# Side-chain changes in a minibinder against an Aminobacterium N-acetyltransferase

Target, an N-acetyltransferase from Aminobacterium (possibly one domain of the protein): MEKGGAAWPREFIVEDIKNGLSVYMTARWHSRIVGLIVLEKKKNAIMISDLFVSKSHRKRKIASQLLLAAGEFCLNEGYNKLKLHVREDNETARKLYLNFGFRVIKKEEHYYEDFATALLMETKLPFHCS

Starting minibinder, 88 residues: REKKYKFYAPPDDDDGIDTIEPYIDGKLVIKIEAKRDKDGKIKSYKITVYFDDNKKESFELAKIGEKYSSENVKAYIDEDGFIVIIIK

A model of the two together, with the target as the first chain:
């Protein structure tokens, strides 16, 4: 089974299907999945549990497309808040989320397995760019 | 109750995406396929909407301002280049 096949997205799809609460969206180039977003419903918000863009496609607007679609999904489901965790030291991702109106609402030390700090970020929907 | 989906349509100079597929509860709900000419420029977007009764509806949009309307679906490309799909 080639690494360029469905192995990466299949692992996410199988785990989320087993939980029965998954919403996900793929972006493909030909047969390859080059982007994936995974959403989980929480009591008062939708949580982005994963957002991946393949290394070869990170300069494309894939992450922005997936975020916009996630925002519309949230509104369809009756939520007006979208949340995520991001590593404190991930400057590129933080800038992207700030541009979409996300703001840090909590700092969670030792959140990741390597004890890195997470920033819990939240935006109100629909997205505002003014 | 209507459900609205909104996707940034891949521009002519974005060769990294040709298909967007949202899934809800493991089921494909919409498929957007960019159709490109031999130079990589967008000819059209083929859009398929999948309904709960195993039916589907397919159509194409090619340019800003173009609209599609049926009993179950409205769709258009807005002035900002977003593909908007409204399922009735």
């Amino acid at each position: 089974m080639e690494k360029g096949g469905a192995a990466w997205p299949r692992e996410f799809i199988v785990e989320d299907i087993k939980n029965g609460l998954s919403v996900y969206m793929t972006a493909r180039w030909h047969s390859r999945i080059v982007g994936l977003i995974v959403l989980e419903k929480k009591k008062n918000a939708i949580m982005i549990s994963d957002l991946f863009v393949s290394k070869s496609h990170r300069k494309r607007k894939i992450a922005s497309q997936l975020l916009l679609a996630a925002g519309e999904f949230c509104l369809n489901e009756g939520y007006n808040k979208l949340k995520l965790h991001v590593r404190e030291d991930n400057e590129t991702a933080r800038k992207l989320y700030l541009n979409f109106g996300f703001r840090v609402i909590k700092k969670e030390e030792h959140y990741y397995e390597d004890f890195a700090t997470a920033l819990l970020m939240e935006t109100k929907l629909p997205f505002h760019c003014s | 109750r209507e459900k609205k989906y909104k996707f940034y349509a891949p521009p002519d100079d974005d060769d990294g995406i040709d298909t967007i597929e949202p899934y809800i509860d493991g089921k494909l709900v919409i498929k957007i396929e960019a159709k490109r000419d031999k130079d990589g420029k967008i000819k059209s977007y083929k859009i398929t909407v999948y309904f709960d009764d195993n039916k589907k509806e397919s159509f194409e949009l090619a340019k800003i301002g173009e609209k599609y309307s049926s009993e179950n679906v409205k769709a258009y490309i807005d002035e900002d280049g977003f593909i908007v799909i409204i399922i009735k």

The site on the target comprised a strand running from Val23 to Trp29, a helix running from Lys61 to Glu77, and nearby loop residues such as His30 and His57. In the starting model, the binder's second strand paired with the target strand through backbone hydrogen bonds, while its first strand lay against the helix.

Every structure here was predicted, and each reported effect rests on a computed assessment of the interface, not on measurement. Each design was built from and compared with the current lead, initially the starting sequence.

## The connecting loop and the paired strand

Ala9Glu gave a poorer predicted binder. Binder Ala9, in the loop between the first two strands, had only grazed target Gln65, and the variant could not be placed with confidence. So slight a contact did not explain the result.

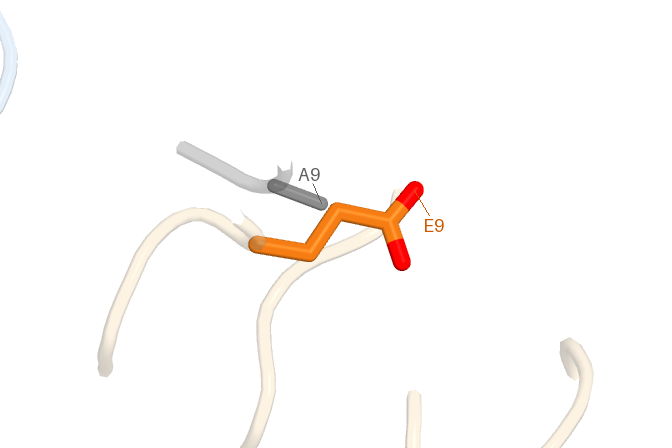
Ala9Glu, with the old side chain in gray and the new one in orange; target residues, blue in these close-ups, are too distant to appear here. In every panel, a dashed line is a polar contact in that particular model; the text goes by what most predictions agree on, which may be fewer bonds.

With Ile17Val, Asp18Ser and Asp25Phe together, the modelled interface deteriorated. Binder Ile17 had rested on target Ala27 and Ile62. Binder Asp18 had paired with the backbone of target Arg28, lain against Trp29 and hydrogen-bonded to His30, while binder Asp25 had made a backbone hydrogen bond to target Ser22. The shorter side chains at 17 and 18 may have reached their partners less well, but no reliable pose emerged and the changes could not be separated.

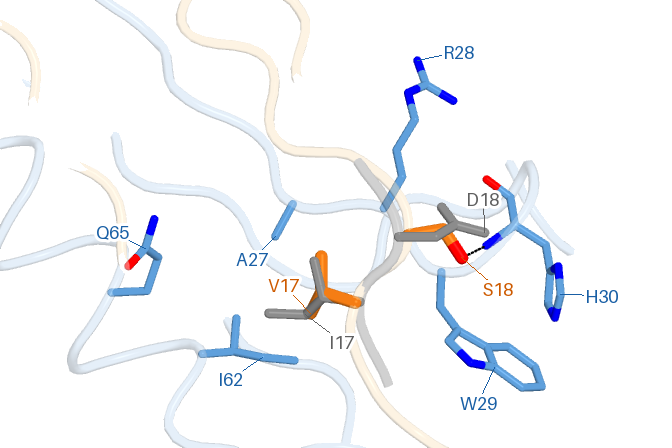
Ile17Val and Asp18Ser near target Ala27, Arg28, Trp29, His30 and Ile62.

The combination of Gly16Asp, Tyr23Ile and Phe82Tyr came out far behind in the prediction. Binder Gly16 had brushed target Arg28, Trp29 and His57, binder Tyr23 had paired and packed with target Tyr24, and binder Phe82 had rested on target Leu68. Replacing glycine restricts a loop, and the added hydroxyl at 82 might suit leucine poorly, but without a dependable pose neither explanation could be confirmed.

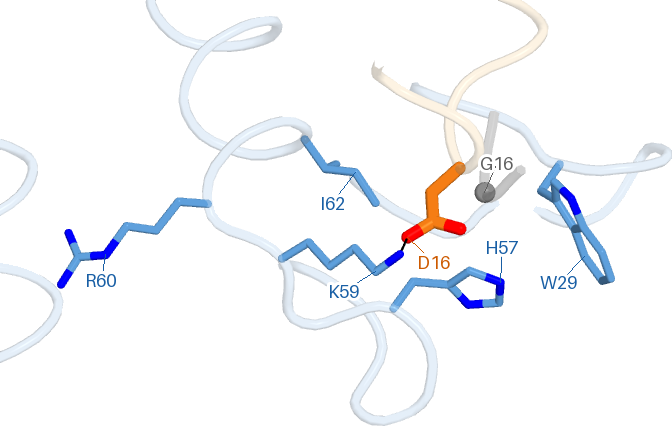
Gly16Asp beside target Trp29, His57, Lys59, Arg60 and Ile62.

Asp25Leu alone made a much poorer predicted binder, with no trustworthy placement. The hydrogen bond from this binder position to target Ser22 used only backbone atoms, which leucine also has. Aspartate often stabilizes turns, so it may have helped shape the loop at the end of the paired strand.

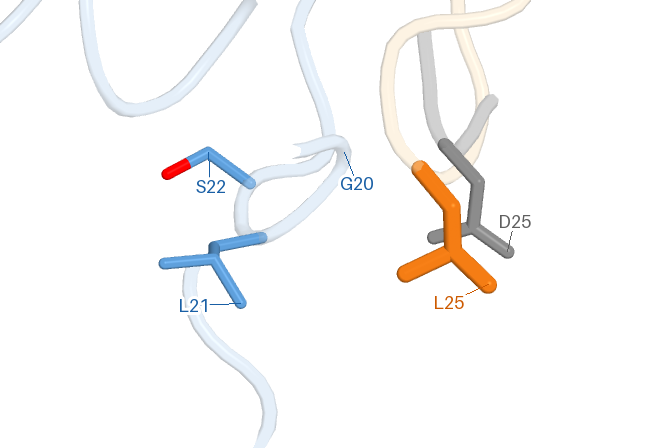
Asp25Leu near target Gly20, Leu21 and Ser22.

## The face against the helix

Lys6Met came out behind in the prediction. Lys6, on the binder's first strand, had packed against target Glu72, whereas methionine made only glancing contact with Glu72 and Ala69. Looser packing and the loss of a positive charge beside an acidic residue may both have contributed.

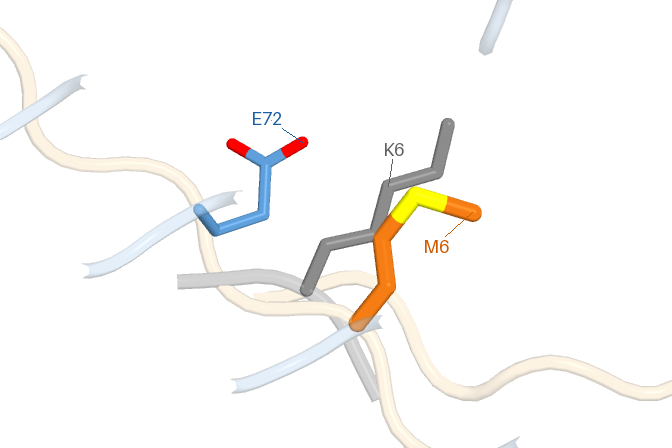
Lys6Met beside target Glu72.

Lys6Gln, Asp14Trp and Asp15Glu together left the modelled interface essentially unchanged. Binder Gln6 only skimmed target Glu72, and binder position 14 exchanged a marginal contact with target Arg60 for one with Gln65. Binder Glu15 formed a salt bridge with target Lys61 that the shorter aspartate had not made, but binder Tyr8 lost its contacts with Lys61 and its backbone hydrogen bond to Gln65. Gains and losses may have cancelled, and the starting sequence remained the current lead.

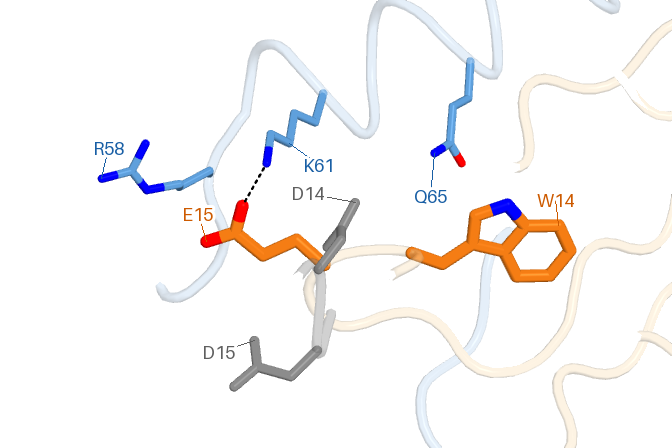
Asp15Glu and Asp14Trp with target Arg58, Lys61 and Gln65, the old binder laid onto the new pose.

Pro10Tyr produced a better predicted binder and became the current lead. Binder Pro10 had lightly touched target Gln65, and the tyrosine found no steady partner. Elsewhere, binder Gly16 gained a backbone hydrogen bond to target His57, while binder Tyr8 lost its hydrogen bond and packing with target Lys61. The benefit was probably indirect, with removal of the rigid proline letting the loop settle differently.

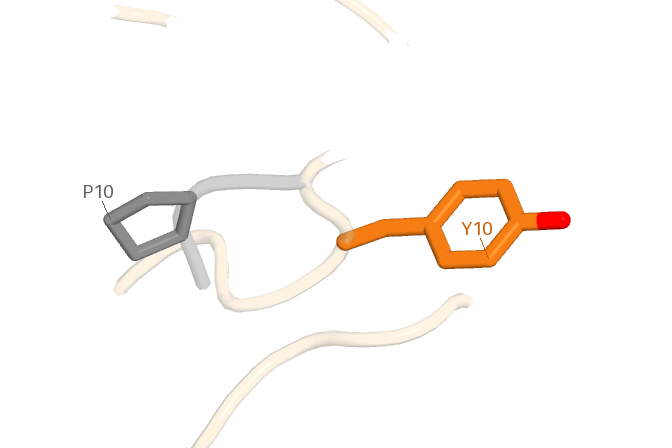
Pro10Tyr, with the old binder laid onto the new pose and no target residue near enough to draw.

## Along the second strand

With Thr19Ile, the modelled interface deteriorated sharply. Binder Thr19 had paired with the backbone of target Arg28 and packed against that residue. Isoleucine keeps the branched shape that suits a strand but lacks the hydroxyl. No convincing pose was found, and the earlier contacts did not explain so large a loss.

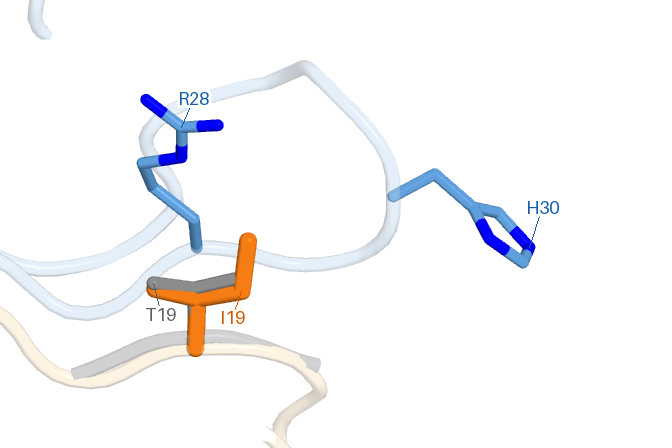
Thr19Ile beside target Arg28 and His30.

Ile20Leu, Tyr23Phe and Asp25Ile jointly gave a far poorer predicted binder that could not be positioned reliably. Binder Ile20 had packed against target Met25, and binder Tyr23 against target Tyr24. Those two changes were conservative, whereas the third again put a hydrophobic residue in place of binder Asp25. Given the result with leucine there, it was a plausible cause, though not an isolated one.

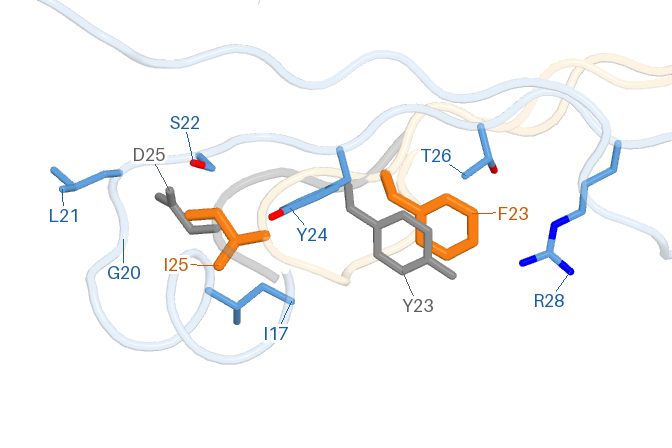
Tyr23Phe and Asp25Ile near target Gly20, Leu21, Ser22, Tyr24 and Thr26.

Asp18Ser, this time alone, came out far behind in the prediction, and its placement was uncertain. Binder Asp18 had hydrogen-bonded to both the backbone and the side chain of target His30 while lying against Trp29. Serine is shorter and uncharged, and probably could not replace the carboxylate at this end of the strand pair.

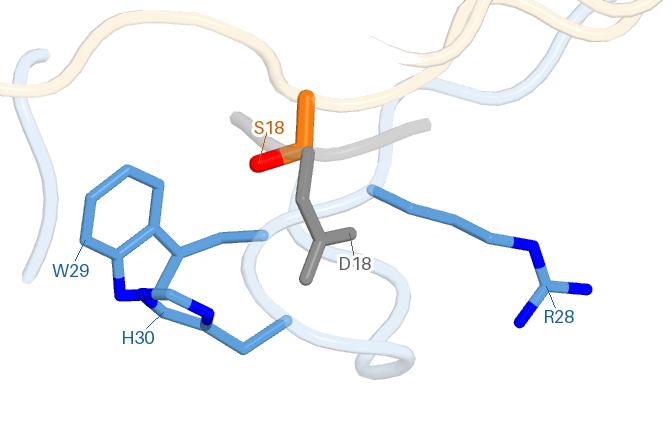
Asp18Ser with target Arg28, Trp29 and His30.

When Glu2Lys, Asp18Tyr and Thr19Tyr were combined, the modelled interface deteriorated greatly and no pose was secure. Binder Glu2 had lacked a steady partner, but the tyrosines replaced compact polar residues facing target Arg28 to His30. The outcome was consistent with a need for aspartate at binder position 18, although crowding at 19 or the charge reversal could also have mattered.

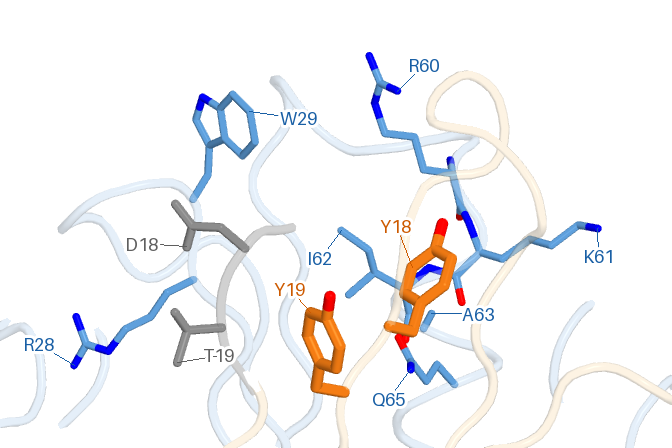
Asp18Tyr and Thr19Tyr near target Arg28, Trp29, Arg60, Lys61 and Ile62, the variant laid onto the earlier design's pose.

## The periphery and the seam between strand and helix

Arg1Glu yielded a poorer predicted binder. The binder's terminal arginine had just reached target Asn76, and glutamate made no lasting contact. Binder Tyr8 regained packing with target Lys61, but binder Phe7 and Ile20 came away from target Met25, and binder Asp25 lost its bond to target Ser22. A negative charge may have been unwelcome near the acidic end of the target helix.

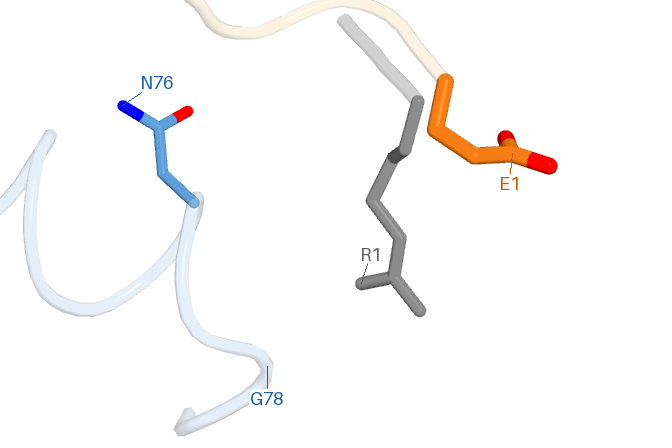
Arg1Glu near target Asn76 and Gly78.

Lys63Asn came out behind in the prediction. Neither residue at this binder loop position touched the target consistently, and the only difference was a new backbone hydrogen bond from binder Asp14 to target Lys59. The contacts offered no explanation for the decline.

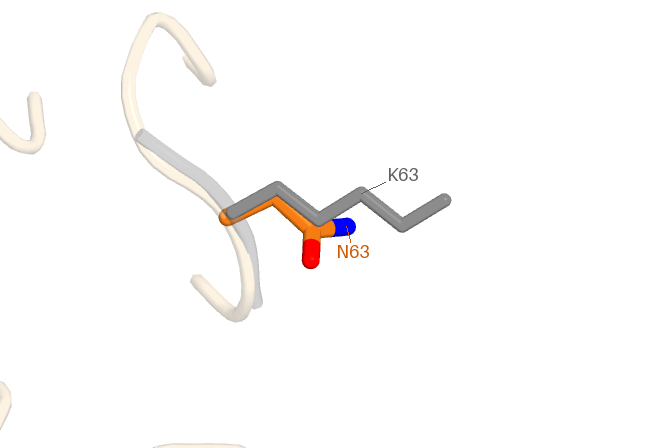
Lys63Asn, with no target residue close enough to be drawn.

Thr19Ile, Pro22Lys and Glu79Lys together gave a far better predicted binder, which became the current lead. Binder Pro22 had packed only against target Met25, whereas lysine lay against Tyr24 and Met25 and formed a salt bridge with Glu72, linking the target's strand and helix. Binder Ile19 kept the backbone pairing with target Arg28 but not the packing, and binder Lys79 had no steady partner.

The binder's first strand also rearranged. Its Lys3 gained a hydrogen bond to the backbone of target Asn76, its Tyr5 packed against target Glu72, and its Lys6 traded packing for a backbone hydrogen bond to that glutamate. Binder Phe7 left target Met25 and Ala69. Lys22 was the likeliest contributor, but no design isolated it. Thr19Ile, so costly alone, was evidently tolerated in this setting.

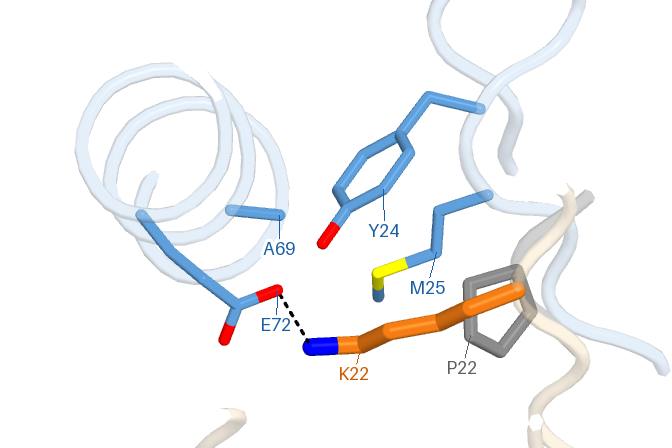
Pro22Lys among target Tyr24, Met25, Ala69 and Glu72.

Asp13Ser left the prediction about level, and the current lead was retained. Binder Asp13 had packed against target Lys61 and formed a salt bridge with it. Serine did neither, although binder Ile17 regained contact with target Ile62. The loop's salt bridge thus appeared dispensable, as solvent-exposed ion pairs often are.

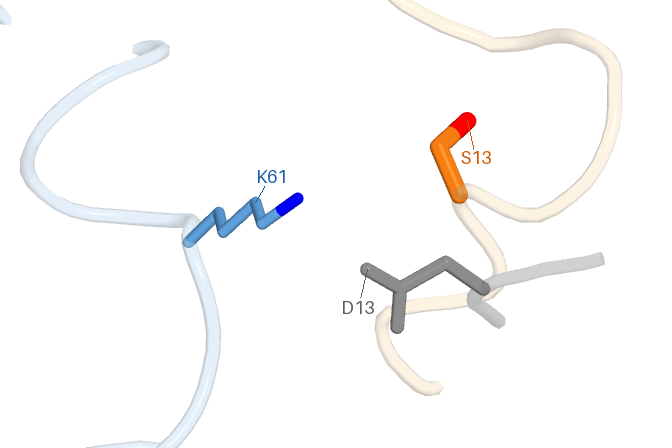
Asp13Ser beside target Lys61.

Ile24Val likewise made no appreciable difference to the modelled interface and was not carried forward. Binder Ile24 had packed against target Tyr24 and Phe73, while the smaller valine only grazed Tyr24 and Glu77. Close packing at this end of the strand seemed to contribute little.

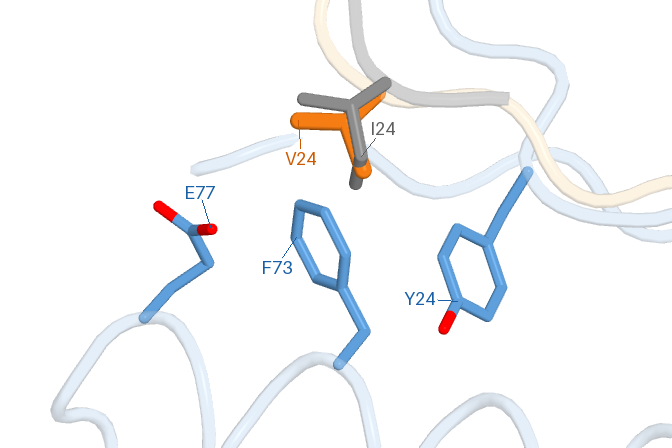
Ile24Val near target Tyr24, Phe73 and Glu77.

## The helix end and the strand pairing

Lys3Leu came out far behind in the prediction. Binder Lys3 had packed against target Asn76, hydrogen-bonded to its backbone and formed a salt bridge with Glu77. Leucine instead lay against target Met25 in a shifted pose. Despite some new contacts, binder Lys4, Tyr5 and Lys6 lost their hold on target Asn76 and Glu72. The lysine had probably anchored the first strand at the helix's C-terminal end, where free carbonyls favor a positive charge.

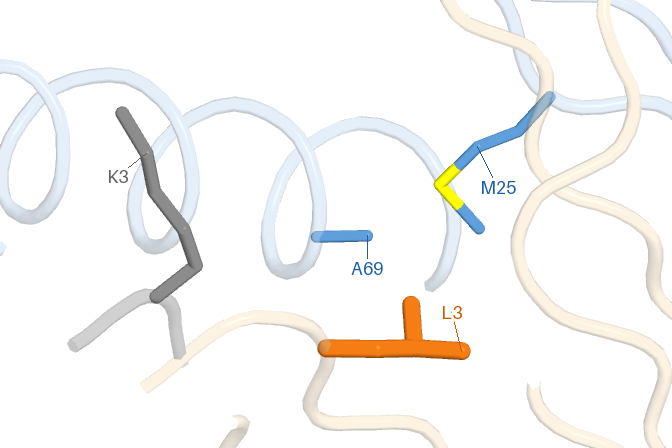
Lys3Leu with target Met25 and Ala69, the old binder laid onto the new pose.

Lys3Tyr was also a much poorer predicted binder. The tyrosine made only faint contact with target Asn76 and Glu77. Binder Ile17 and Tyr23 gained packing, but binder Tyr5, Phe7 and Lys22 lost theirs with target Glu72, Gln65 and Tyr24, respectively. Neither aliphatic nor aromatic bulk had substituted for lysine, which suggested that its flexible, charged side chain mattered.

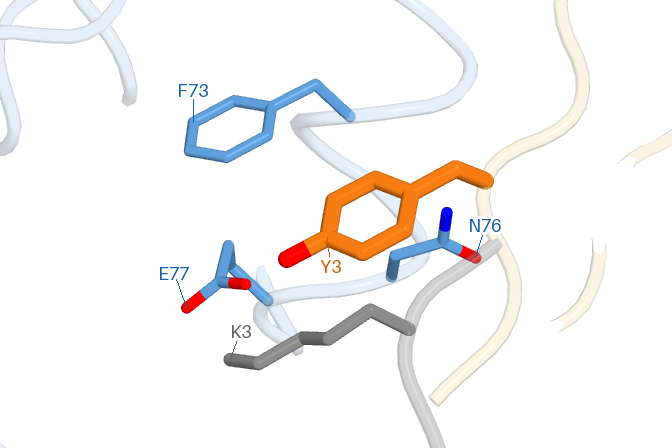
Lys3Tyr near target Phe73, Asn76 and Glu77, the old binder laid onto the new pose.

With Tyr8Asn, Ile17Phe and Glu21Tyr, the modelled interface deteriorated severely, and the binder adopted a different pose. Binder Asn8 kept the backbone hydrogen bond to target Gln65 but lost the tyrosine's packing, and binder position 17 moved from target Ala27 to Phe12. Binder Glu21 had paired with target Thr26 and formed a salt bridge with Arg28, whereas Tyr21 paired with target Phe12 and Val14 and packed against Glu11 and Ile13. Losing that salt bridge may have helped displace the strand, but no single change could be blamed.

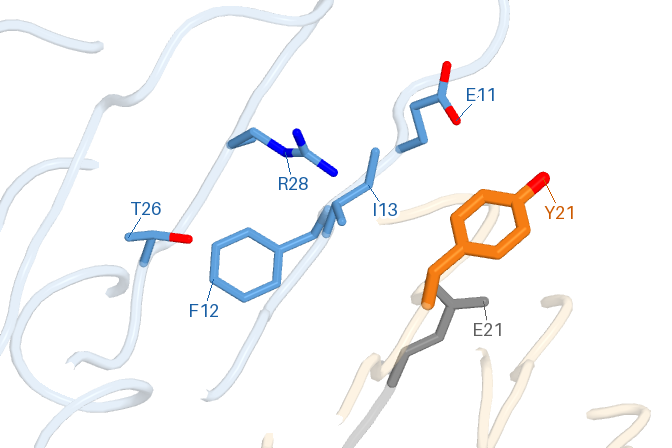
Glu21Tyr with target Glu11, Phe12, Ile13, Thr26 and Arg28.

## What the target wants from a binder

The best design carried Pro10Tyr, Thr19Ile, Pro22Lys and Glu79Lys. It was a far better predicted binder than the starting sequence, and its interface was modelled with confidence.

Final sequence: REKKYKFYAYPDDDDGIDIIEKYIDGKLVIKIEAKRDKDGKIKSYKITVYFDDNKKESFELAKIGEKYSSENVKAYIDKDGFIVIIIK

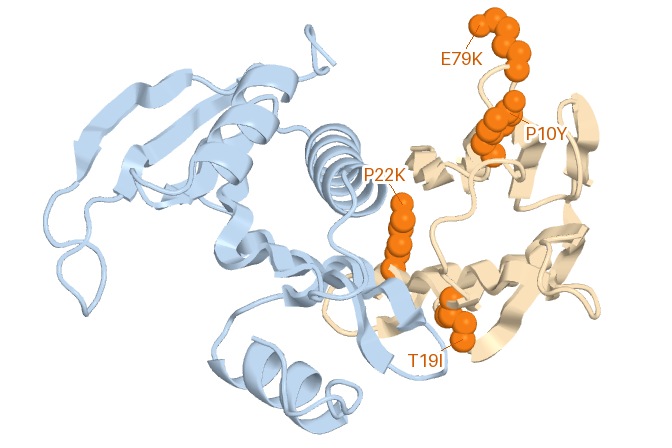
The whole final complex, with the target in pale blue, the binder in pale orange and side chains that differ from the start as orange spheres.

The predictions favored a binder that paired one strand with target Tyr24 to Arg28 and laid another along the helix. Single changes gave the clearest support to aspartate at binder position 18, facing target His30, lysine at 3, facing target Asn76 and Glu77, and aspartate at 25, beyond the paired strand. With less direct evidence, they favored lysine at binder position 22 for target Glu72, glutamate at 21 for target Arg28, and a loop without proline at 10. Nonpolar and aromatic side chains at binder positions 17, 20, 23 and 82 covered target Ala27, Met25, Val23 and Leu68, although none was tested alone.

The predictions disfavored hydrophobic replacements at binder positions 3, 6 and 25, serine at 18, glutamate at 1 or 9, and asparagine at 63. Isoleucine at 19 was acceptable only alongside Pro22Lys and Glu79Lys. The salt bridge from binder position 13 and close packing at 24 could each be given up at little predicted cost.